# Editing a minibinder against ribosomal protein uL22

The target was uL22, a protein of the large ribosomal subunit, from *Syntrophotalea carbinolica*.

Target sequence: MEAKAKLRYVRLSPRKTRLVVDMVRGKKVQEALNILRFSPQKAASIVYQLVGSAVANAEQKGVADVDRLFIESISVDQGPVLKRFMPRAQGRATRIRKPTSHITVVLNEK

The starting design was a helical minibinder of 87 residues: QKKYDRAEELALKYADEQDNPDFRKDAKESFKRVKKEMKEDEEMNPAERKLQAIQIADVIRDLAEDNGVEITKEMFDELVKILAQPQ

The two are predicted to dock like this:
Amino acid sequence: MEAKAKLRYVRLSPRKTRLVVDMVRGKKVQEALNILRFSPQKAASIVYQLVGSAVANAEQKGVADVDRLFIESISVDQGPVLKRFMPRAQGRATRIRKPTSHITVVLNEK
Amino acid sequence: QKKYDRAEELALKYADEQDNPDFRKDAKESFKRVKKEMKEDEEMNPAERKLQAIQIADVIRDLAEDNGVEITKEMFDELVKILAQPQ
Repeated sequence: MEAKAKLRYVRLSPRKTRLVVDMVRGKKVQEALNILRFSPQKAASIVYQLVGSAVANAEQKGVADVDRLFIESISVDQGPVLKRFMPRAQGRATRIRKPTSHITVVLNEK
Repeated sequence: QKKYDRAEELALKYADEQDNPDFRKDAKESFKRVKKEMKEDEEMNPAERKLQAIQIADVIRDLAEDNGVEITKEMFDELVKILAQPQ
């Protein structure tokens, strides 16, 4: 059985977010949650909660054994880039890009 | 759909109270995008809705800050409450 969760508009760059998701791709859900729980990166808290949401979706679909769930895929897509004005030393404002990320996780049973 | 309209209305009202048309424009454009994209994710569980609501509210807070507007904690919490509702 397959369960998905997606999170959009995460205020972290795709590069930084991918470092975190790469640590847990392919792992059993319990192992992934332990890794994320103790990881210091800002993205780890967000991915922890997203994986938890996917587990809840699997439970709603009637998964028989949560211990058999694993992260079949987890990916990061670039979301909208936020633009921000920042004063320059010469007083002229410049828009600075702030990237966002969309994260998709798919769980399955082994 | 109704929750995104309510959240937009709150943000635009706040922008009007702050007399900040640039924030108003940015907020309106952001909610237009959100309404289009979030139609595909109607089947979120409560925890998923809460997490998604926080991300959207944080984007609105960033837009306000970019335009010199401070979003109070009360305003942020209200946005999250509206966005986290099932509809």

The site on the target included the strand from K4 to V10, the adjoining loop residue R11, and a helix face running from Q49 to Q60. The target's P80, L82, R84 and K98, also in strands, extended this mix of basic and nonpolar side chains.

All structures and binding changes here were computed predictions, not measurements. Each candidate was built on the best design so far, called the working design, and compared with it.

## Candidate 1: N45→L

The binder with N45→L was expected to bind about as avidly as the starting design. In a binder loop, N45 had hydrogen-bonded to target N57 and the backbone of target S53. Leucine instead lay against target A56, N57 and Q60, so nonpolar contact may have made up for the lost bonds. The edit was not kept.

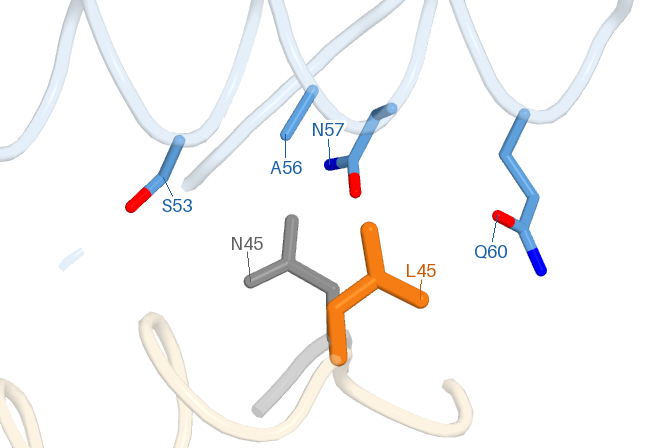
N45→L beside target S53, A56, N57 and Q60, with the old side chain gray, the new one orange and target residues blue. Each close-up shows one of several predicted models, with close polar atoms joined by dashes; a bond that most other predictions lack is treated as absent in the text.

## Candidate 2: D62→E

Predicted binding after D62→E was essentially the same. On binder helix 3, D62 had formed salt bridges with target R11 and K98. The longer glutamate held on to R11 and exchanged K98 for target R95, apparently an even trade of basic partners. The working design retained D62.

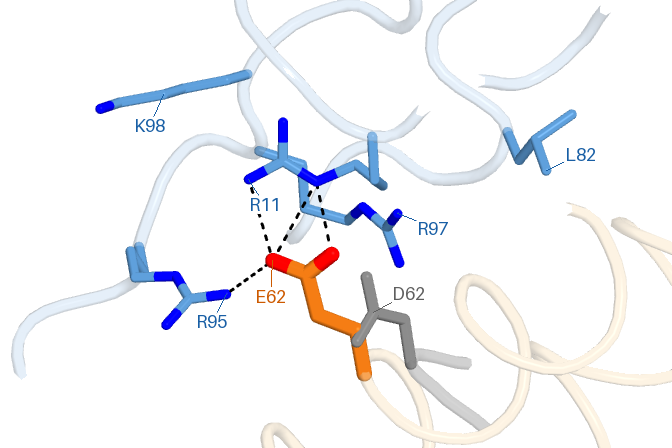
D62→E with target R11, L82, R95, R97 and K98.

## Candidate 3: E37→D

E37→D raised the binder's predicted affinity. On binder helix 2, E37 had hydrogen-bonded to target Y9 and, through its own backbone, to target R8. Aspartate gave up the R8 bond but kept the one to Y9 and also rested against that tyrosine. With the charge unchanged, the shorter side chain probably fitted better beside the ring. The edit was carried forward.

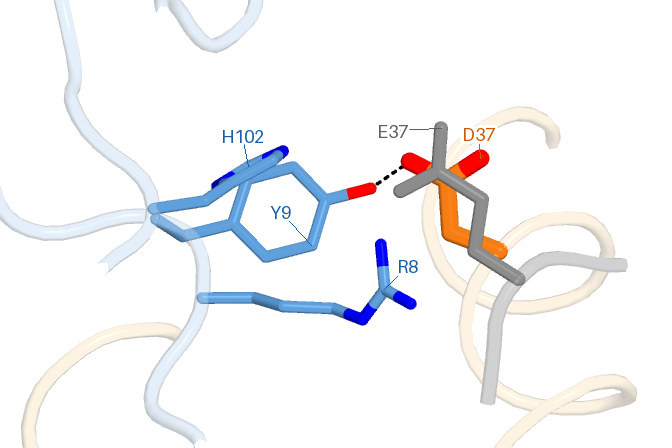
E37→D with target R8, Y9 and H102.

## Candidate 4: L51→I

L51→I was predicted to be a large impairment. On binder helix 3, L51 had nestled among target L7, Q49 and L50, where strand met helix. Isoleucine still reached L7 and Q49 but not L50, and binder E48 lost touch with target A5. Isoleucine branches closer to the backbone, which may have made it the wrong shape despite its similar hydrophobicity. L51 stayed.

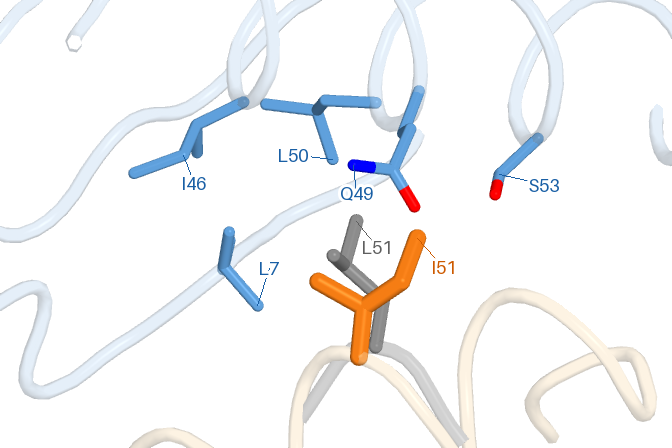
L51→I with target L7, I46, Q49, L50 and S53.

## Candidate 5: R33→Y, V34→I and M44→D

The modelled complex bearing R33→Y, V34→I and M44→D was about as tight as that of the working design. On binder helix 2, Y33 kept arginine's contact with target P80 and added target Y9 and L82, while I34 extended valine's contact with Y9 to L82. Binder loop residue D44 only grazed target Q60, where methionine had had no stable partner. The added contacts brought no net benefit, and all three edits were dropped.

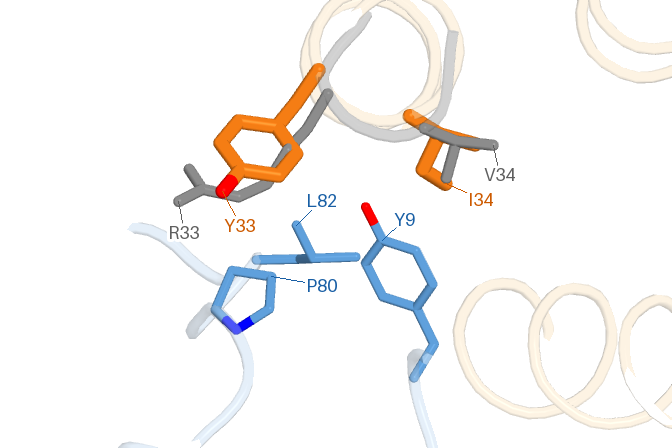
R33→Y and V34→I with target Y9, P80 and L82.

## Candidate 6: E48→T

The binder with E48→T was expected to match the working design in affinity. On binder helix 3, E48 had lain against target A5 and S53 and hydrogen-bonded to target N57. The shorter threonine hydrogen-bonded to S53 instead, suggesting that a nearer polar partner served equally well. The edit was not adopted.

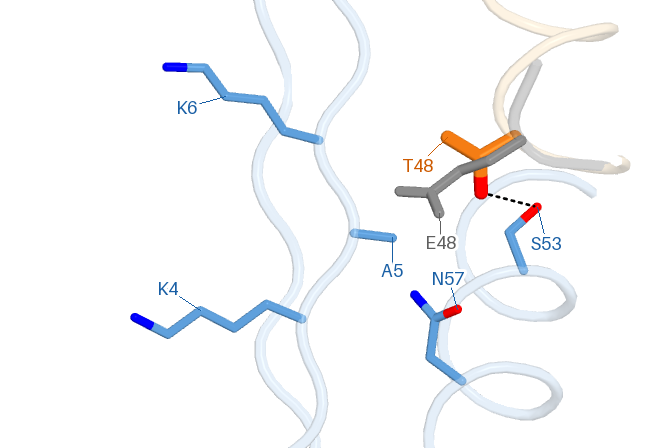
E48→T with target K4, A5, K6, S53 and N57.

## Candidate 7: L51→M

Computed binding after L51→M was about the same. Methionine preserved leucine's contacts with target Q49 and L50, though not with target L7. Its flexible, nonpolar chain could plausibly adapt to a space that isoleucine had fitted poorly. The working design kept leucine.

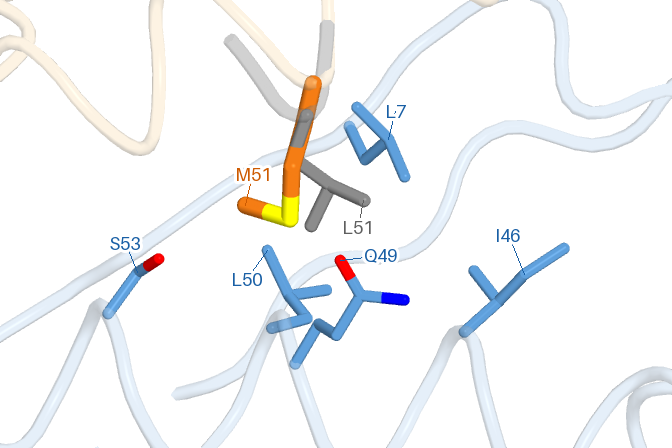
L51→M with target L7, I46, Q49, L50 and S53.

## Candidate 8: L51→E

L51→E sharply lowered predicted affinity. Glutamate touched target L7 but lost target Q49 and L50, and binder N45 lost its hydrogen bonds to target S53 and N57. A carboxylate is costly to remove from water, and placing one in this largely nonpolar spot may have loosened the neighboring contacts too. The edit was discarded.

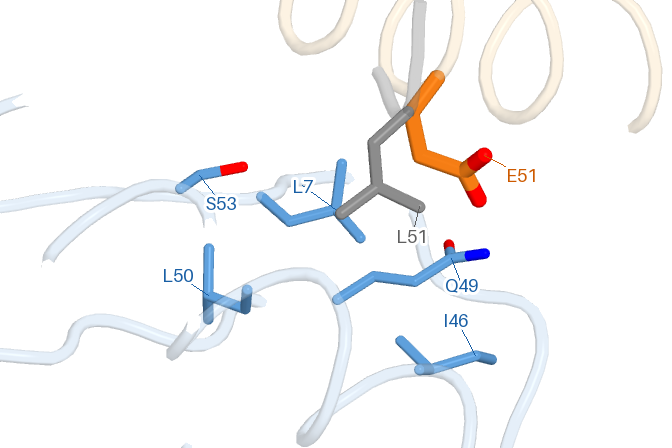
L51→E with target L7, I46, Q49, L50 and S53.

## Candidate 9: N45→H

N45→H was a probable wash in the prediction. Histidine leaned on target A56 and N57 in place of asparagine's hydrogen bonds to the target helix. Nearby, binder D41 lost its salt bridge to target R8. As with leucine at this position, surface contact seemed able to stand in for hydrogen bonding. N45 remained.

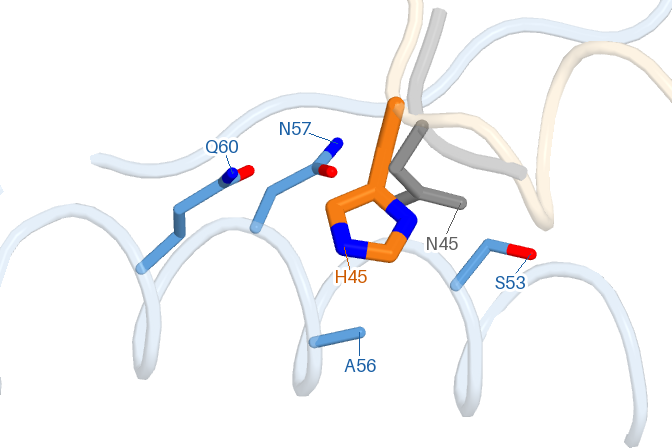
N45→H with target S53, A56, N57 and Q60.

## Candidate 10: M38→W, D41→W and V59→R

The complex bearing M38→W, D41→W and V59→R was predicted to be far looser than that of the working design. Binder M38 had brushed target R8, whereas W38 found no lasting partner. Binder W41 gave up aspartate's salt bridge with R8 and lay against target Y9. Binder R59 kept valine's contact with target L82 and also reached Y9.

Around these edits, binder V34 lost Y9, and binder R33 came close to the like charge of target R8. Crowding around the target's R8 and Y9 was a plausible cause, but no single edit could be blamed. None was kept.

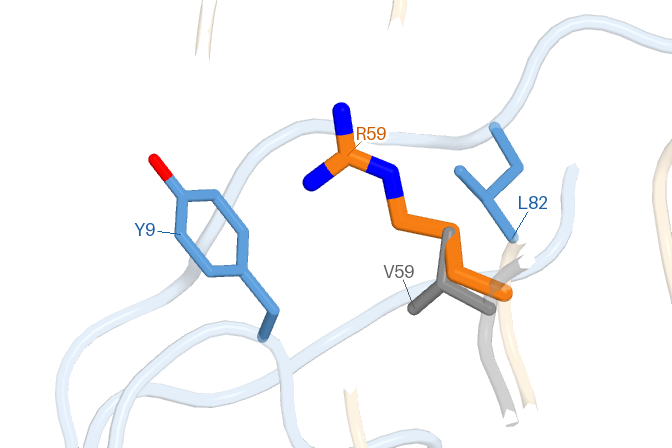
V59→R with target Y9 and L82.

## Candidate 11: E48→S

The binder with E48→S was expected to bind about as avidly as the working design. Like threonine, serine replaced glutamate's contacts at target A5, S53 and N57 with a hydrogen bond to S53. This position therefore seemed to need neither length nor negative charge. E48 was left in place.

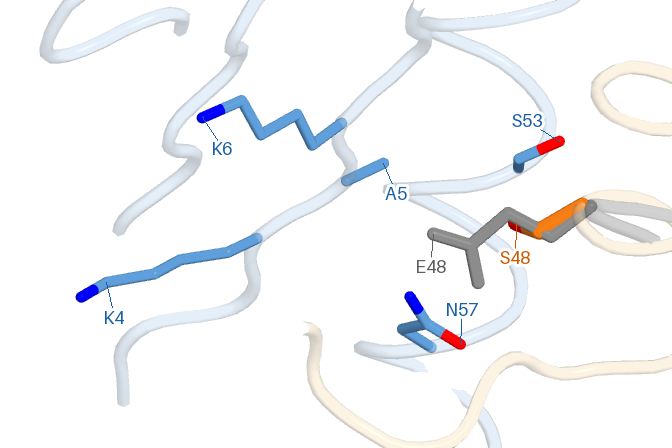
E48→S with target K4, A5, K6, S53 and N57.

## Candidate 12: D66→E

Predicted binding after D66→E was effectively unchanged. On binder helix 3, D66 had rested on target R84 and formed salt bridges with it and target K98. Glutamate kept the K98 bridge but moved from R84 onto target K83 and F85. New salt bridges elsewhere, including binder D26 with target K83, may have offset the loss. The edit was set aside.

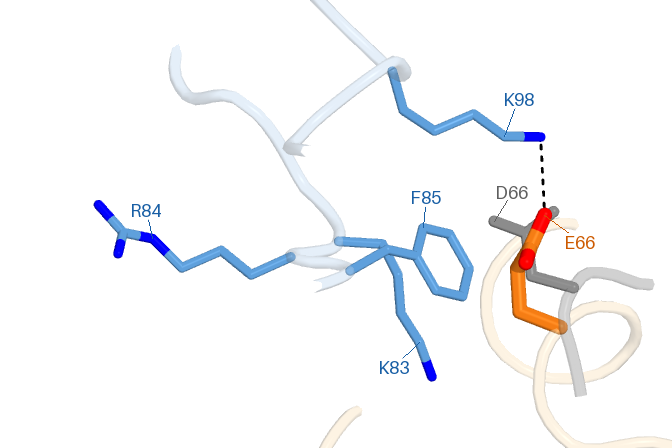
D66→E with target K83, R84, F85 and K98.

## Candidate 13: D58→N

D58→N slightly raised computed affinity. On binder helix 3, D58 had only skimmed target R11, and the neutral asparagine made no consistent contact. Elsewhere, binder I56 gained contact with target Y9 while binder L51 lost target L50. These shifts did not clearly explain the small gain. The edit joined E37→D in the working design.

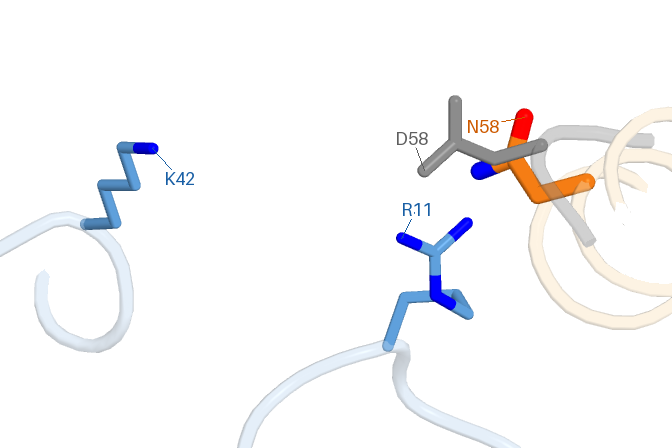
D58→N with target R11 and K42.

## Candidate 14: D41→E

D41→E came out as a predicted wash. Binder loop residue D41 had lain against target R8 in a salt bridge, whereas glutamate had no settled contact. That bridge appeared dispensable here, or was balanced by new contacts such as binder L63 with target R84. The candidate did not replace the working design.

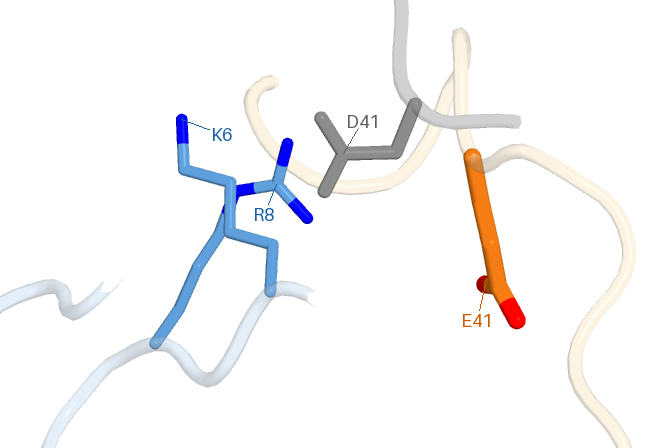
D41→E with target K6 and R8.

## Candidate 15: K13→R

The modelled complex bearing K13→R was about as tight as before. The position lay on binder helix 1, where neither lysine nor arginine engaged the target. A swap that preserved charge away from the interface had little apparent means of affecting it. K13 was retained.

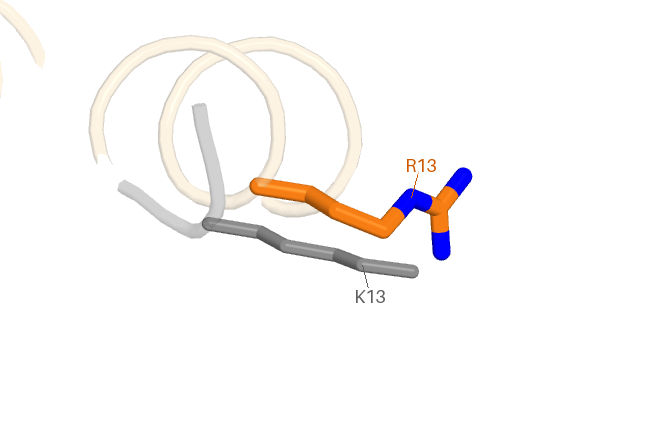
K13→R, with no target residue near enough to be drawn.

## Candidate 16: D37→E

The binder with D37→E was expected to bind less avidly than the working design. Restoring glutamate preserved the hydrogen bond to target Y9 but removed aspartate's close fit against target R8 and Y9. Binder D41 also lost its salt bridge to R8, although binder E42 gained one. Together with candidate 3, this suggested that the shorter acid suited the spot better. D37 stayed.

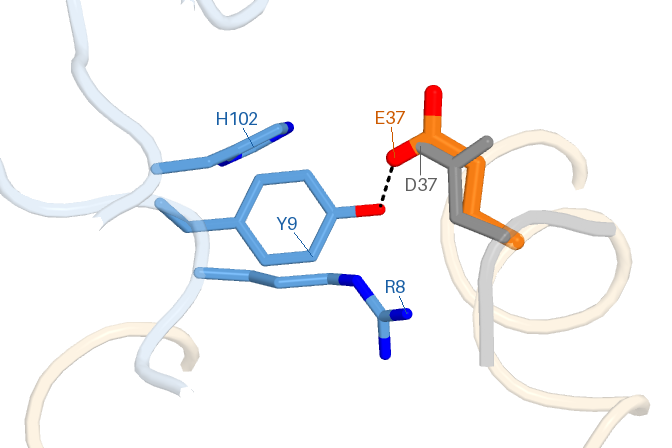
D37→E with target R8, Y9 and H102.

## Candidate 17: S30→F, D41→E and L83→A

Predicted binding after S30→F, D41→E and L83→A was stronger. On binder helix 2, S30 had made no regular contact, but phenylalanine settled against target Y9. Binder E41 maintained the salt bridge to target R8 without aspartate's close packing. Position 83, on binder helix 4, stayed clear of the target before and after.

The aromatic contact was an attractive explanation, especially as D41→E alone had made no difference. However, neither S30→F nor L83→A was tried separately, so the gain belonged to the set. All three edits were carried forward.

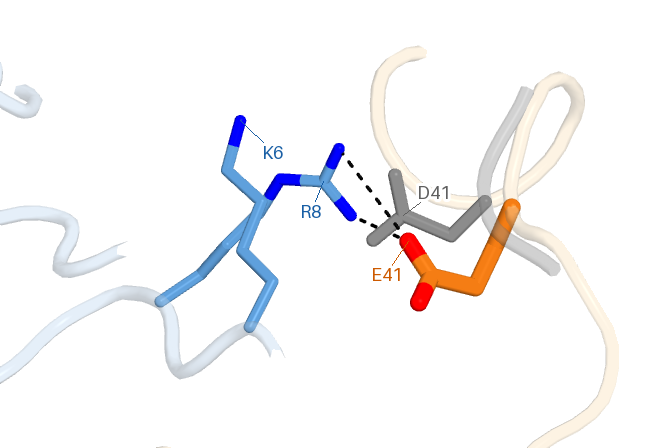
D41→E with target K6 and R8.

## Candidate 18: K3→P

K3→P left predicted affinity about where it was. Neither residue contacted the target from this position at the start of binder helix 1. Proline is often tolerated in a helix's first turn, which may explain why it cost nothing. The edit was not taken up.

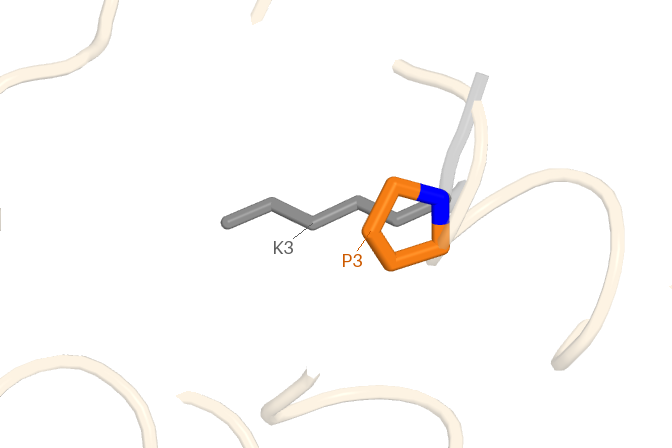
K3→P, with no target residue close enough to be drawn.

## Candidate 19: K28→R, A47→L and E70→T

K28→R, A47→L and E70→T together were computed to be a probable wash. On binder helix 3, leucine turned the glancing contact of A47 with target S53 into a fuller one, while binder L51 lost target L7, possibly cancelling any benefit. Binder positions 28, in helix 2, and 70, in a loop, had no persistent target contact before or after. The working design stood.

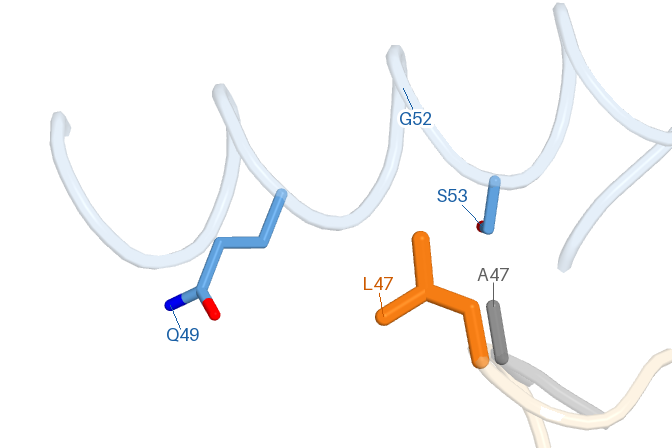
A47→L with target Q49, G52 and S53.

## The resulting design

The best design overall was candidate 17, which differed from the start by S30→F, E37→D, D41→E, D58→N and L83→A. It was predicted to bind far better than the starting design, and its interface was modelled with confidence.

Final sequence: QKKYDRAEELALKYADEQDNPDFRKDAKEFFKRVKKDMKEEEEMNPAERKLQAIQIANVIRDLAEDNGVEITKEMFDELVKIAAQPQ

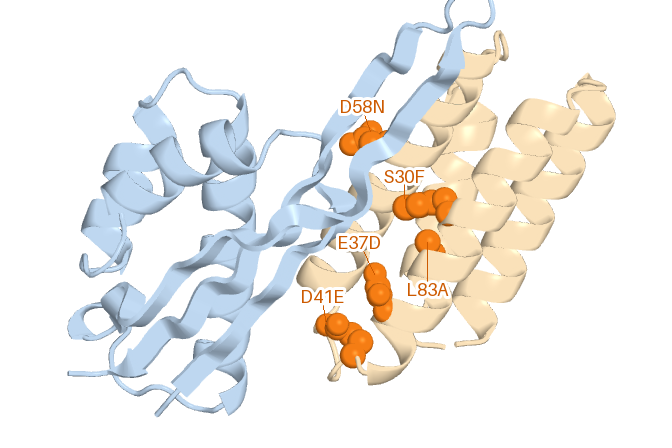
The whole final complex, with the target pale blue, the binder pale orange and side chains that differ from the start as orange spheres.

## What the target wanted from a binder

The predictions favored a close fit around target R8 and Y9. The clearest preference was at binder position 37, where aspartate outperformed glutamate in both directions of the swap. Binder F30 and V34 supplied nonpolar surface for Y9, while binder M38, E41 and Q52 engaged R8 through packing, a salt bridge and a hydrogen bond to its backbone, respectively.

At binder position 51, facing target L7 and Q49, the predictions favored leucine or methionine, both nonpolar and unbranched next to the backbone. Farther along helix 3, binder V59 covered target L82, and acids at binder 62 and 66 paired with target R11, R84 and K98. Either acid served at those two positions. Asparagine was slightly preferred to aspartate at binder 58. Facing the target helix, binder 45 accepted asparagine, leucine or histidine, and binder 48 accepted glutamate, threonine or serine.

The predictions argued against isoleucine or glutamate at binder 51, the longer acid at 37, and the combination of tryptophans at 38 and 41 with arginine at 59.